Editing an antibody Fv against Methylocella CheZ

The target is the chemotaxis protein CheZ from Methylocella: MTAHSKPDAGSLHAPMADVLDRVAYELSQLSGSLSHVETLVGPLILKAARRDAQLVRQIQDLDHIRQKMQALADFLAALALGAPDQCRVDAIAAARLINLADLAARLTFSDADKAARQGEWGDCELF

The starting Fv, numbered sequentially along each chain, is: VH: EVQLVESGGGLVQPGGSLRLSCAASGFTISTREMHWVRQAPGKGLEWVAAIDVYDGSTYYADSVKGRFTISADTSKNTAYLQMNSLRAEDTAVYYCSRLRVAAGFVVWGQGTLVTVSS VL: DIQMTQSPSSLSASVGDRVTITCRASQDVNNFLAWYQQKPGKAPKLLIYSASNLLSGVPSRFSGSRSGTDFTLTISSLQPEDFATYYCQQSFNYPYTFGQGTKVEIK

In silico complex, binder last:
């Protein structure tokens, strides 16, 4: 019988599965935002640059970055789905490395940016 | 292992109240989003309410806003749905579920039937 | 609110058939689209998340795809245990919304 089959006073740490899930969500949102930027900007750059081969290659590199970002999101989501709930990490300490307050809040389960995560503020609501 | 069990359903008259419970086992709800989804007999799924248990933020479908209140008690590892001013159209099986924001509703209870009838 | 329009509402098929179910979002939901299977008297069960990713333990005969706001669930060779109702669901914006469902019945 192991001494650590139950949660203890260290419950201030977040489940690793929940942290991985939140990071996967953020990366998927970034992938979608990058795809939107590519849709708006790519044709304009190609038209203005008269099909400069280096500029075309740079746009293709952007798509590869987006694809990698989505692949990492998918990987982290799968890890989160399989991670045991007993495995806990100090998300607050890790979030101190993040200079973007809204992102740090979302990764530490603050409610400050719930509306932004859902897209509601940018899609259909007045400011 | 990982389980959600709903309770508190039953027969109630229009205008009445019920409180549903969703007891979780095999995981703690303290950092999770807990949701209620309902299904009227012979109909599809309808999202009802959500609580982010960590910070207490709540969200409601327009059809239940002002009448239903979602809450959680982390010491009992249980989420609740207080349903007031019940109407016939609230008749449904009520499921609770745990959301993974990067995936979806990954854990569901078996549901509890609420019947609103004269 | 984002409306999810699912078609067909029902279909009849034989074991071994290829089945395709479509779901259209009324506005962009990015990849935040999930597919669920529900059998009579049971809770829904997640099959596919992020439009195309199979949940662990889901048979490989299930697949999902996306083209813009159009999403497709495909069962490549229908099995007896696949007769159920299928729902799509977006998790991009509150309120989260489901398609109206597609009942897959034995022919």
């Amino acid at each position: 019988m192991t001494a650590h089959s139950k949660p203890d006073a260290g419950s201030l740490h977040a489940p690793m599965a929940d942290v991985l899930d939140r990071v996967a969500y953020e990366l998927s949102q970034l992938s979608g935002s990058l795809s939107h930027v590519e849709t708006l900007v790519g044709p304009l750059i190609l038209k203005a640059a008269r099909r400069d081969a280096q500029l075309v290659r740079q746009i293709q590199d952007l798509d590869h970055i987006r694809q990698k970002m989505q692949a990492l999101a998918d990987f982290l989501a799968a890890l989160a789905l399989g991670a045991p709930d007993q495995c806990r990490v100090d998300a607050i300490a890790a979030a101190r490395l993040i200079n973007l307050a809204d992102l740090a809040a979302r990764l530490t389960f603050s409610d400050a940016d719930k509306a932004a995560r859902q897209g509601e503020w940018g899609d259909c609501e007045l400011f | 292992e990982v389980q959600l069990v709903e309770s508190g359903g039953g027969l109630v008259q229009p205008g009445g109240s019920l409180r549903l419970s969703c007891a979780a086992s095999g995981f703690t709800i303290s950092t999770r989003e807990m949701h209620w989804v309902r299904q009227a007999p012979g109909k599809g799924l309808e999202w009802v309410a959500a609580i982010d248990v960590y910070d207490g933020s709540t969200y409601y479908a327009d059809s239940v806003k002002g009448r239903f209140t979602i809450s959680a008690d982390t010491s009992k590892n249980t989420a609740y749905l207080q349903m007031n001013s019940l109407r016939a159209e609230d008749t449904a099986v009520y499921y609770c579920s745990r959301l993974r924001v990067a995936a979806g509703f990954v854990v569901w209870g078996q549901g509890t039937l609420v019947t609103v009838s004269s | 609110d984002i409306q999810m329009t699912q078609s067909p509402s029902s279909l009849s098929a034989s074991v071994g058939d290829r089945v395709t179910i479509t779901c259209r979002a009324s506005q962009d939901v990015n990849n935040f689209l999930a597919w669920y299977q529900q059998k009579p008297g049971k809770a829904p069960k997640l099959l596919i998340y992020s439009a195309s990713n199979l949940l662990s333990g889901v048979p490989s005969r299930f697949s999902g795809s996306r083209s813009g706001t159009d999403f497709t669930l495909t069962i490549s060779s229908l099995q007896p245990e696949d007769f159920a109702t299928y729902y799509c669901q977006q998790s991009f914006n509150y309120p989260y919304t489901f398609g109206q469902g597609t009942k897959v019945e034995i022919k």

All structures and binding effects here are computed rather than measured, and may be mistaken.

Variant 1. Light-chain Tyr49→Gly + Tyr94→Lys makes predicted binding far weaker than in the starting design, which remains the current lead. Tyr49, a framework residue, rests against Leu81 on a target helix, while Tyr94 in CDR-L3 has no consistent contact. The variant cannot be placed reliably on the target. Stripping the ring away from Leu81 is a plausible cause, but the added lysine could also contribute.

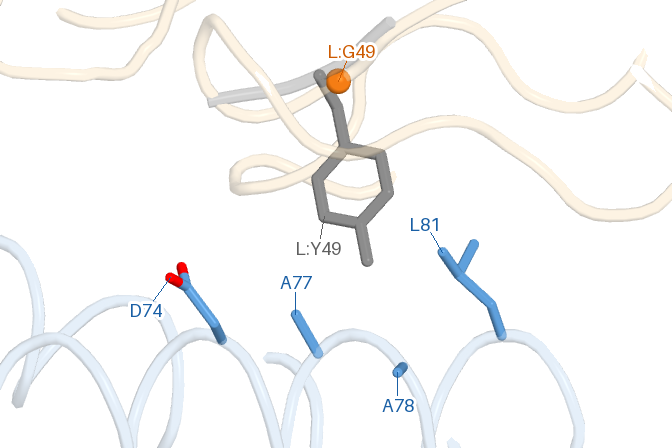
Light-chain Tyr49→Gly is laid onto the earlier pose near target Ala77, Ala78 and Leu81, with the old side chain gray, the new one orange and target residues blue. In every panel, a dashed line is a polar contact in that particular model; only those that persist from model to model count as bonds in the text.

Variant 2. With light-chain Phe32→Ile + Tyr49→Ile, predicted binding is much weaker, and the current lead stays. Phe32 in CDR-L1 lies across the target's helical Tyr25, Ser28 and Gln29, and Tyr49 covers target Leu81. No dependable binding position emerges after the swap. Isoleucine is hydrophobic, but its branched shape may be a poor substitute for a flat ring at either site.

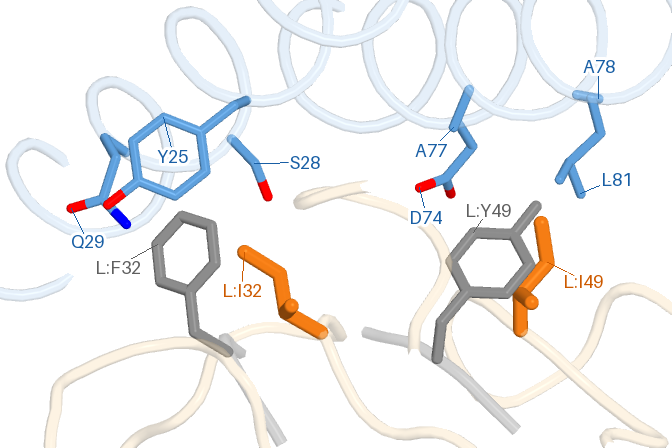
Light-chain Phe32→Ile + Tyr49→Ile is shown with target Tyr25, Ser28, Gln29 and Leu81.

Variant 3. Heavy-chain Glu33→Thr + Val53→Thr gives stronger predicted binding and becomes the current lead. Glu33 in CDR-H1 only grazes target Arg22, Val53 in CDR-H2 has no lasting contact, and neither threonine engages the target consistently. The antibody settles into a different position, and heavy-chain Val106 loses its contact with target Leu81. These contacts do not explain the gain, and neither edit can be credited alone.

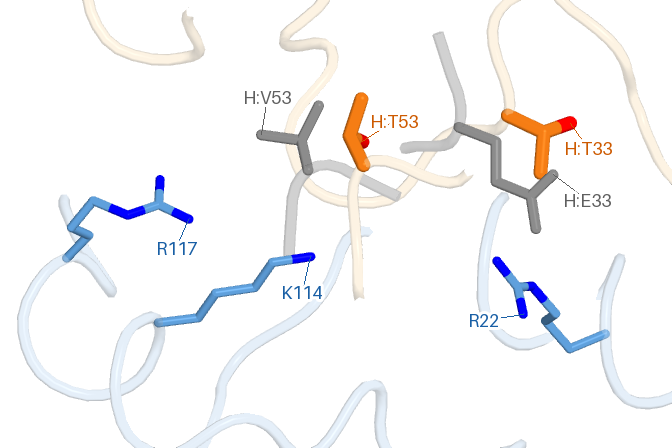
Heavy-chain Glu33→Thr + Val53→Thr is shown with target Arg22, Lys114 and Arg117.

Variant 4. Light-chain Tyr49→His leaves predicted binding far weaker, so the current lead is kept. Tyrosine's contact with target Leu81 gives way to a complex that cannot be modelled with confidence. This time the edit stands alone, which ties the loss to position 49. Glycine, isoleucine and the smaller, more polar histidine ring have all appeared in much weaker predictions, suggesting that this site needs a large aromatic face.

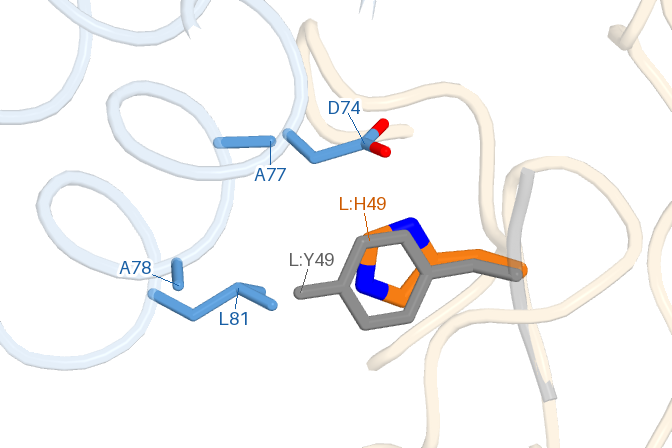
Light-chain Tyr49→His is laid onto the earlier pose beside target Asp74, Ala77, Ala78 and Leu81.

Variant 5. Heavy-chain Asp52→Asn strengthens predicted binding and is carried forward as the current lead. Asp52 in CDR-H2 began with a salt bridge to target Arg22, but by now only brushes it. With the antibody repositioned, Asn52 hydrogen-bonds to Asp111 and the backbone of Phe109 in a target loop, and heavy-chain Asp55 gains a hydrogen bond to the Asp111 backbone. The amide probably suits this loop because it can donate hydrogen bonds and brings no negative charge toward the target's aspartate.

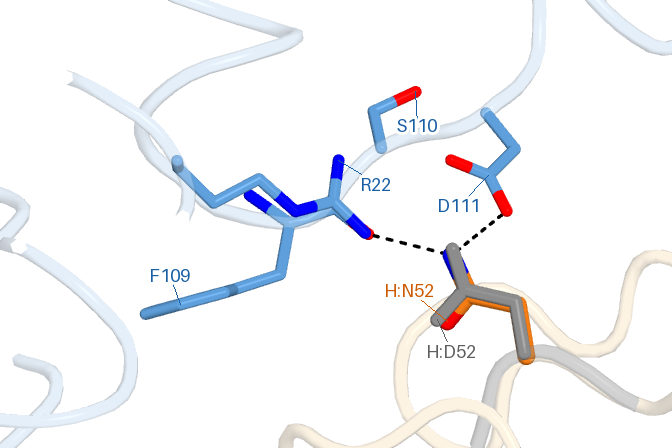
Heavy-chain Asp52→Asn is shown with the old binder laid onto the new pose, near target Arg22, Phe109 and Asp111.

Variant 6. Predicted binding is weaker with heavy-chain Tyr54→Gly, and the edit is dropped. The CDR-H2 tyrosine nestles against target Leu12 and Phe109, whereas glycine hardly reaches Phe109. The antibody moves, and heavy-chain Asn52 and Asp55 lose their hydrogen bonds to the target loop's backbone. The ring therefore seems both to cover a hydrophobic patch and to hold its polar neighbours in place.

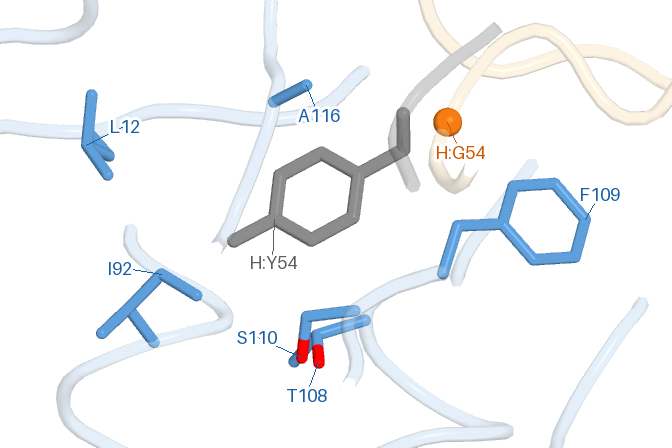
Heavy-chain Tyr54→Gly is shown with target Leu12, Ile92, Thr108 and Phe109.

Variant 7. Heavy-chain Tyr54→Gly + Val101→Pro makes predicted binding much weaker than in the current lead, which stands. Gly54 again gives up the hydrophobic patch. In CDR-H3, Val101 touches target Asp21 and Tyr25 and hydrogen-bonds to Asp21 through its backbone; proline, which lacks a backbone NH, keeps only the Tyr25 contact. As the antibody shifts, heavy-chain Thr31, Asn52 and Asp55 lose hydrogen bonds. Gains elsewhere, including a salt bridge from heavy-chain Arg98 to target Asp18, do not compensate. The drop exceeds that with Gly54 alone, so proline probably adds its own penalty.

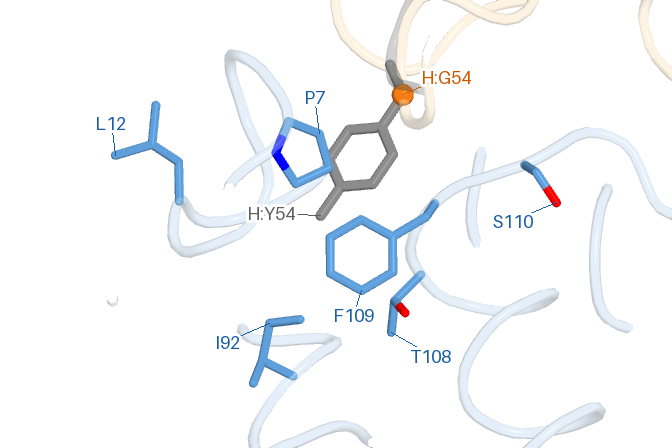
Heavy-chain Tyr54→Gly is shown in this variant with target Pro7, Leu12, Ile92 and Phe109.

Variant 8. Heavy-chain Thr28→Asp + light-chain Asn30→Asp leaves predicted binding about the same, and neither edit is kept. In CDR-H1, Asp28 turns glancing contacts with target Pro15 and Arg88 into a salt bridge with Arg88. In CDR-L1, Asp30 loses the asparagine's hydrogen bond to the backbone of target Ser28 and merely skims Gly32 and His36. The gain and loss may cancel, or both may be minor.

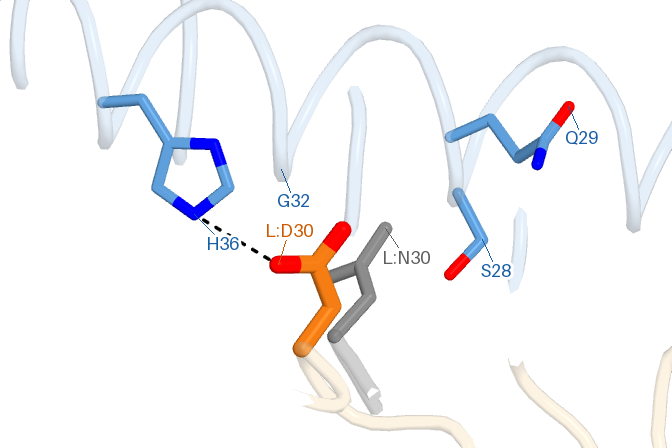
Light-chain Asn30→Asp is shown with target Ser28, Gln29, Gly32 and His36.

Variant 9. Light-chain Tyr96→Phe has no appreciable effect on predicted binding, so the current lead keeps its tyrosine. Neither ring at this CDR-L3 position maintains contact with the target. The edit removes only a hydroxyl group, which appears to do little for this interface.

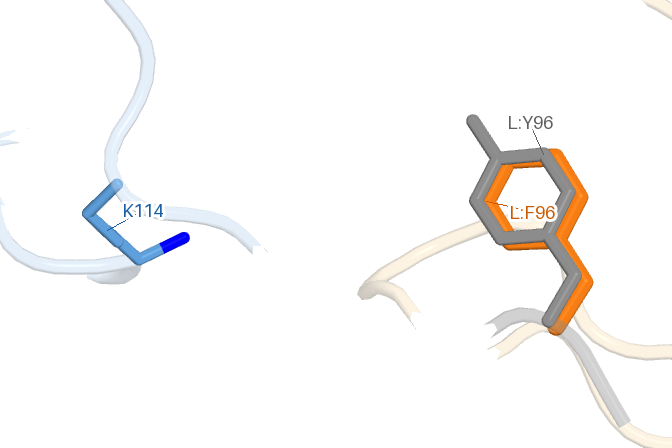
Light-chain Tyr96→Phe is shown with target Lys114.

Variant 10. Heavy-chain Thr31→Ser weakens predicted binding and is set aside. Thr31 in CDR-H1 links two parts of the target, hydrogen-bonding to helical Asp18 while leaning on Phe109 in the loop. Serine keeps the Phe109 contact but loses the hydrogen bond despite having a hydroxyl of its own. Threonine's methyl group may be what keeps that hydroxyl pointed toward the aspartate.

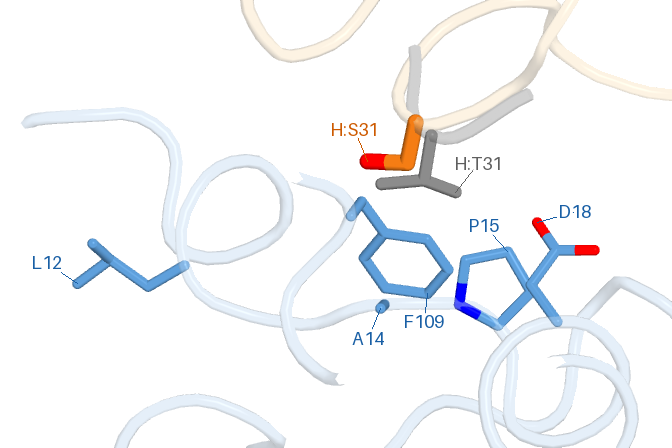
Heavy-chain Thr31→Ser is shown with target Pro15, Asp18 and Phe109.

Variant 11. Predicted binding is essentially unchanged by light-chain Asn31→Ser, and the current lead stays. Both CDR-L1 side chains make only marginal contact with target Ser28 and Gln70, so either small polar residue seems acceptable. Elsewhere, heavy-chain Asp55 comes close to the similarly charged target Asp111, with no evident net cost.

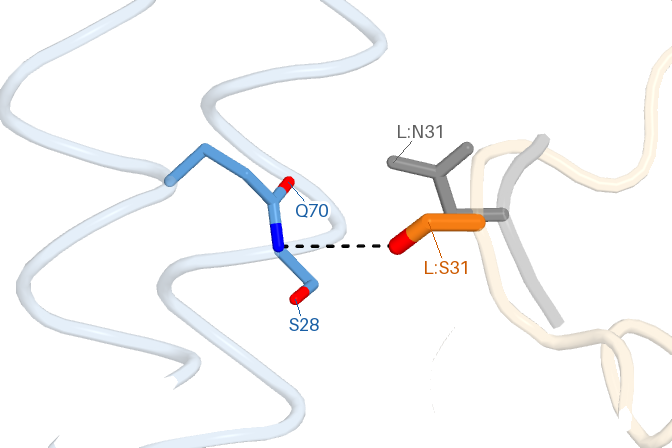
Light-chain Asn31→Ser is shown with target Ser28 and Gln70.

Variant 12. Heavy-chain Tyr59→Glu yields predicted binding on a par with the current lead and is not adopted. The CDR-H2 tyrosine rests on target Ala115, while glutamate finds no regular partner. That small hydrophobic contact appears dispensable in this design, and the new charge brings no visible benefit.

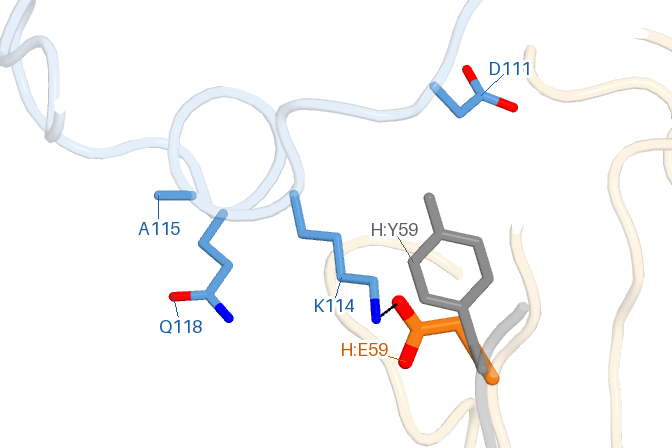
Heavy-chain Tyr59→Glu is shown with target Asp111, Lys114, Ala115 and Gln118.

Variant 13. With heavy-chain Arg32→Ala, predicted binding is stronger, making this the current lead. Arg32 in CDR-H1 lies against target Asp18 and forms salt bridges with Asp18 and Asp85; alanine retains only a faint touch on Asp18. Heavy-chain Arg98 now forms a salt bridge with Asp18. With heavy-chain Arg100 also nearby, removing Arg32 may relieve a crowd of positive charges competing for the same acidic patch. A salt bridge is not always worth the bulk and charge that come with it.

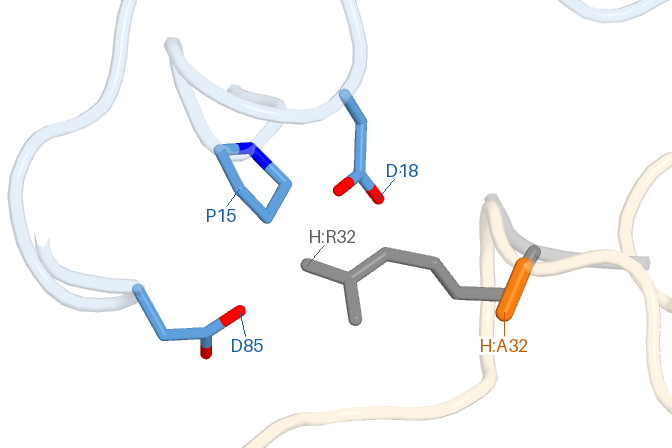
Heavy-chain Arg32→Ala is shown with target Pro15, Asp18 and Asp85.

Variant 14. Heavy-chain Tyr59→Asn + Ala102→His gives weaker predicted binding, so the current lead holds. Tyr59 now rests against target Asp111 and hydrogen-bonds to it, whereas asparagine just grazes Ala115. In CDR-H3, His102 preserves alanine's backbone hydrogen bond to target Asp21 and its contacts with Ala24 and Tyr25, and also reaches Ala77. Despite some gains elsewhere, heavy-chain Val101 loses packing against target Asp21, and heavy-chain Val106 loses the Leu81 contact it had regained. The larger histidine may disturb the seating of CDR-H3, but the loss at position 59 could equally be responsible.

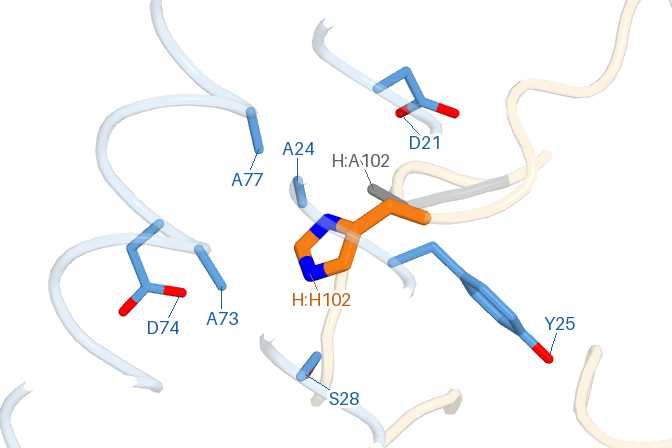
Heavy-chain Ala102→His is shown with target Asp21, Ala24, Tyr25 and Ala77.

Variant 15. Heavy-chain Asp55→Ser makes little difference to predicted binding and is not carried forward. Serine keeps this CDR-H2 position's hydrogen bond to the backbone of target Asp111, removes the close pairing of negative charges and adds contact with target Ser110. However, heavy-chain Tyr59 loses its hydrogen bond to Asp111, which may offset those benefits.

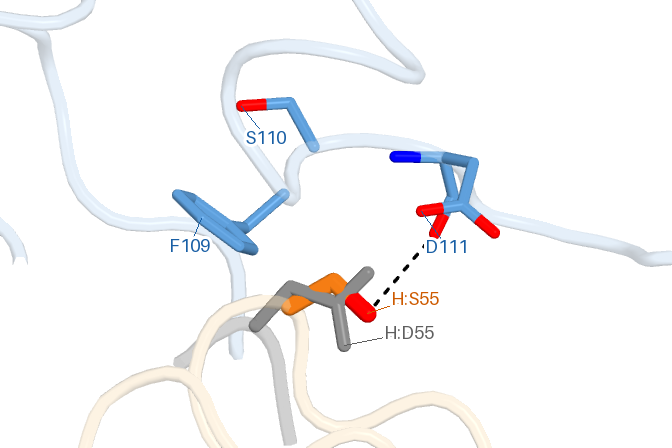
Heavy-chain Asp55→Ser is shown with target Phe109, Ser110 and Asp111.

The best design overall is variant 13, which carries heavy-chain Arg32→Ala + Glu33→Thr + Asp52→Asn + Val53→Thr and an unchanged light chain. Its predicted binding is far stronger than the starting design's, and its interface is modelled with confidence.

Its sequence is: VH: EVQLVESGGGLVQPGGSLRLSCAASGFTISTATMHWVRQAPGKGLEWVAAINTYDGSTYYADSVKGRFTISADTSKNTAYLQMNSLRAEDTAVYYCSRLRVAAGFVVWGQGTLVTVSS VL: DIQMTQSPSSLSASVGDRVTITCRASQDVNNFLAWYQQKPGKAPKLLIYSASNLLSGVPSRFSGSRSGTDFTLTISSLQPEDFATYYCQQSFNYPYTFGQGTKVEIK

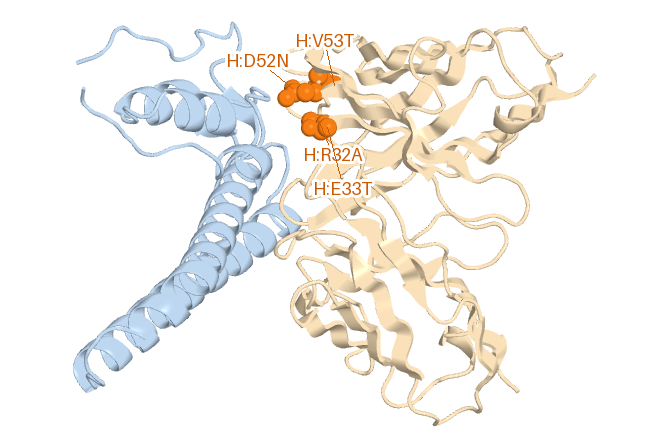
The final complex is shown with the target pale blue, the binder pale orange and the side chains that differ from the start as orange spheres.

Against CheZ, the predictions favor aromatic rings on the hydrophobic patches. Light-chain Tyr49, flanked by light-chain Leu55 and heavy-chain Val106, covers target Leu81, and heavy-chain Tyr54 covers target Phe109. Light-chain Phe32 lies over target Tyr25, Ser28 and Gln29, though it is never edited alone.

Around the target's acidic residues, the predictions favor well-placed hydrogen-bond donors and a measured amount of positive charge. Heavy-chain Asn52 suits the target's Phe109–Asp111 loop. Heavy-chain Thr31, Arg98 and Arg100 engage target Asp18, with a small, neutral residue preferred at heavy-chain position 32. The backbone of heavy-chain Val101 and Ala102 hydrogen-bonds to target Asp21, while their compact side chains fit against Tyr25.

The predictions argue against shrinking light-chain Tyr49 or heavy-chain Tyr54 and Thr31, and against restoring the charges at heavy-chain positions 32 and 52. On less direct evidence, they also discourage proline at heavy-chain position 101 and extra bulk at 102.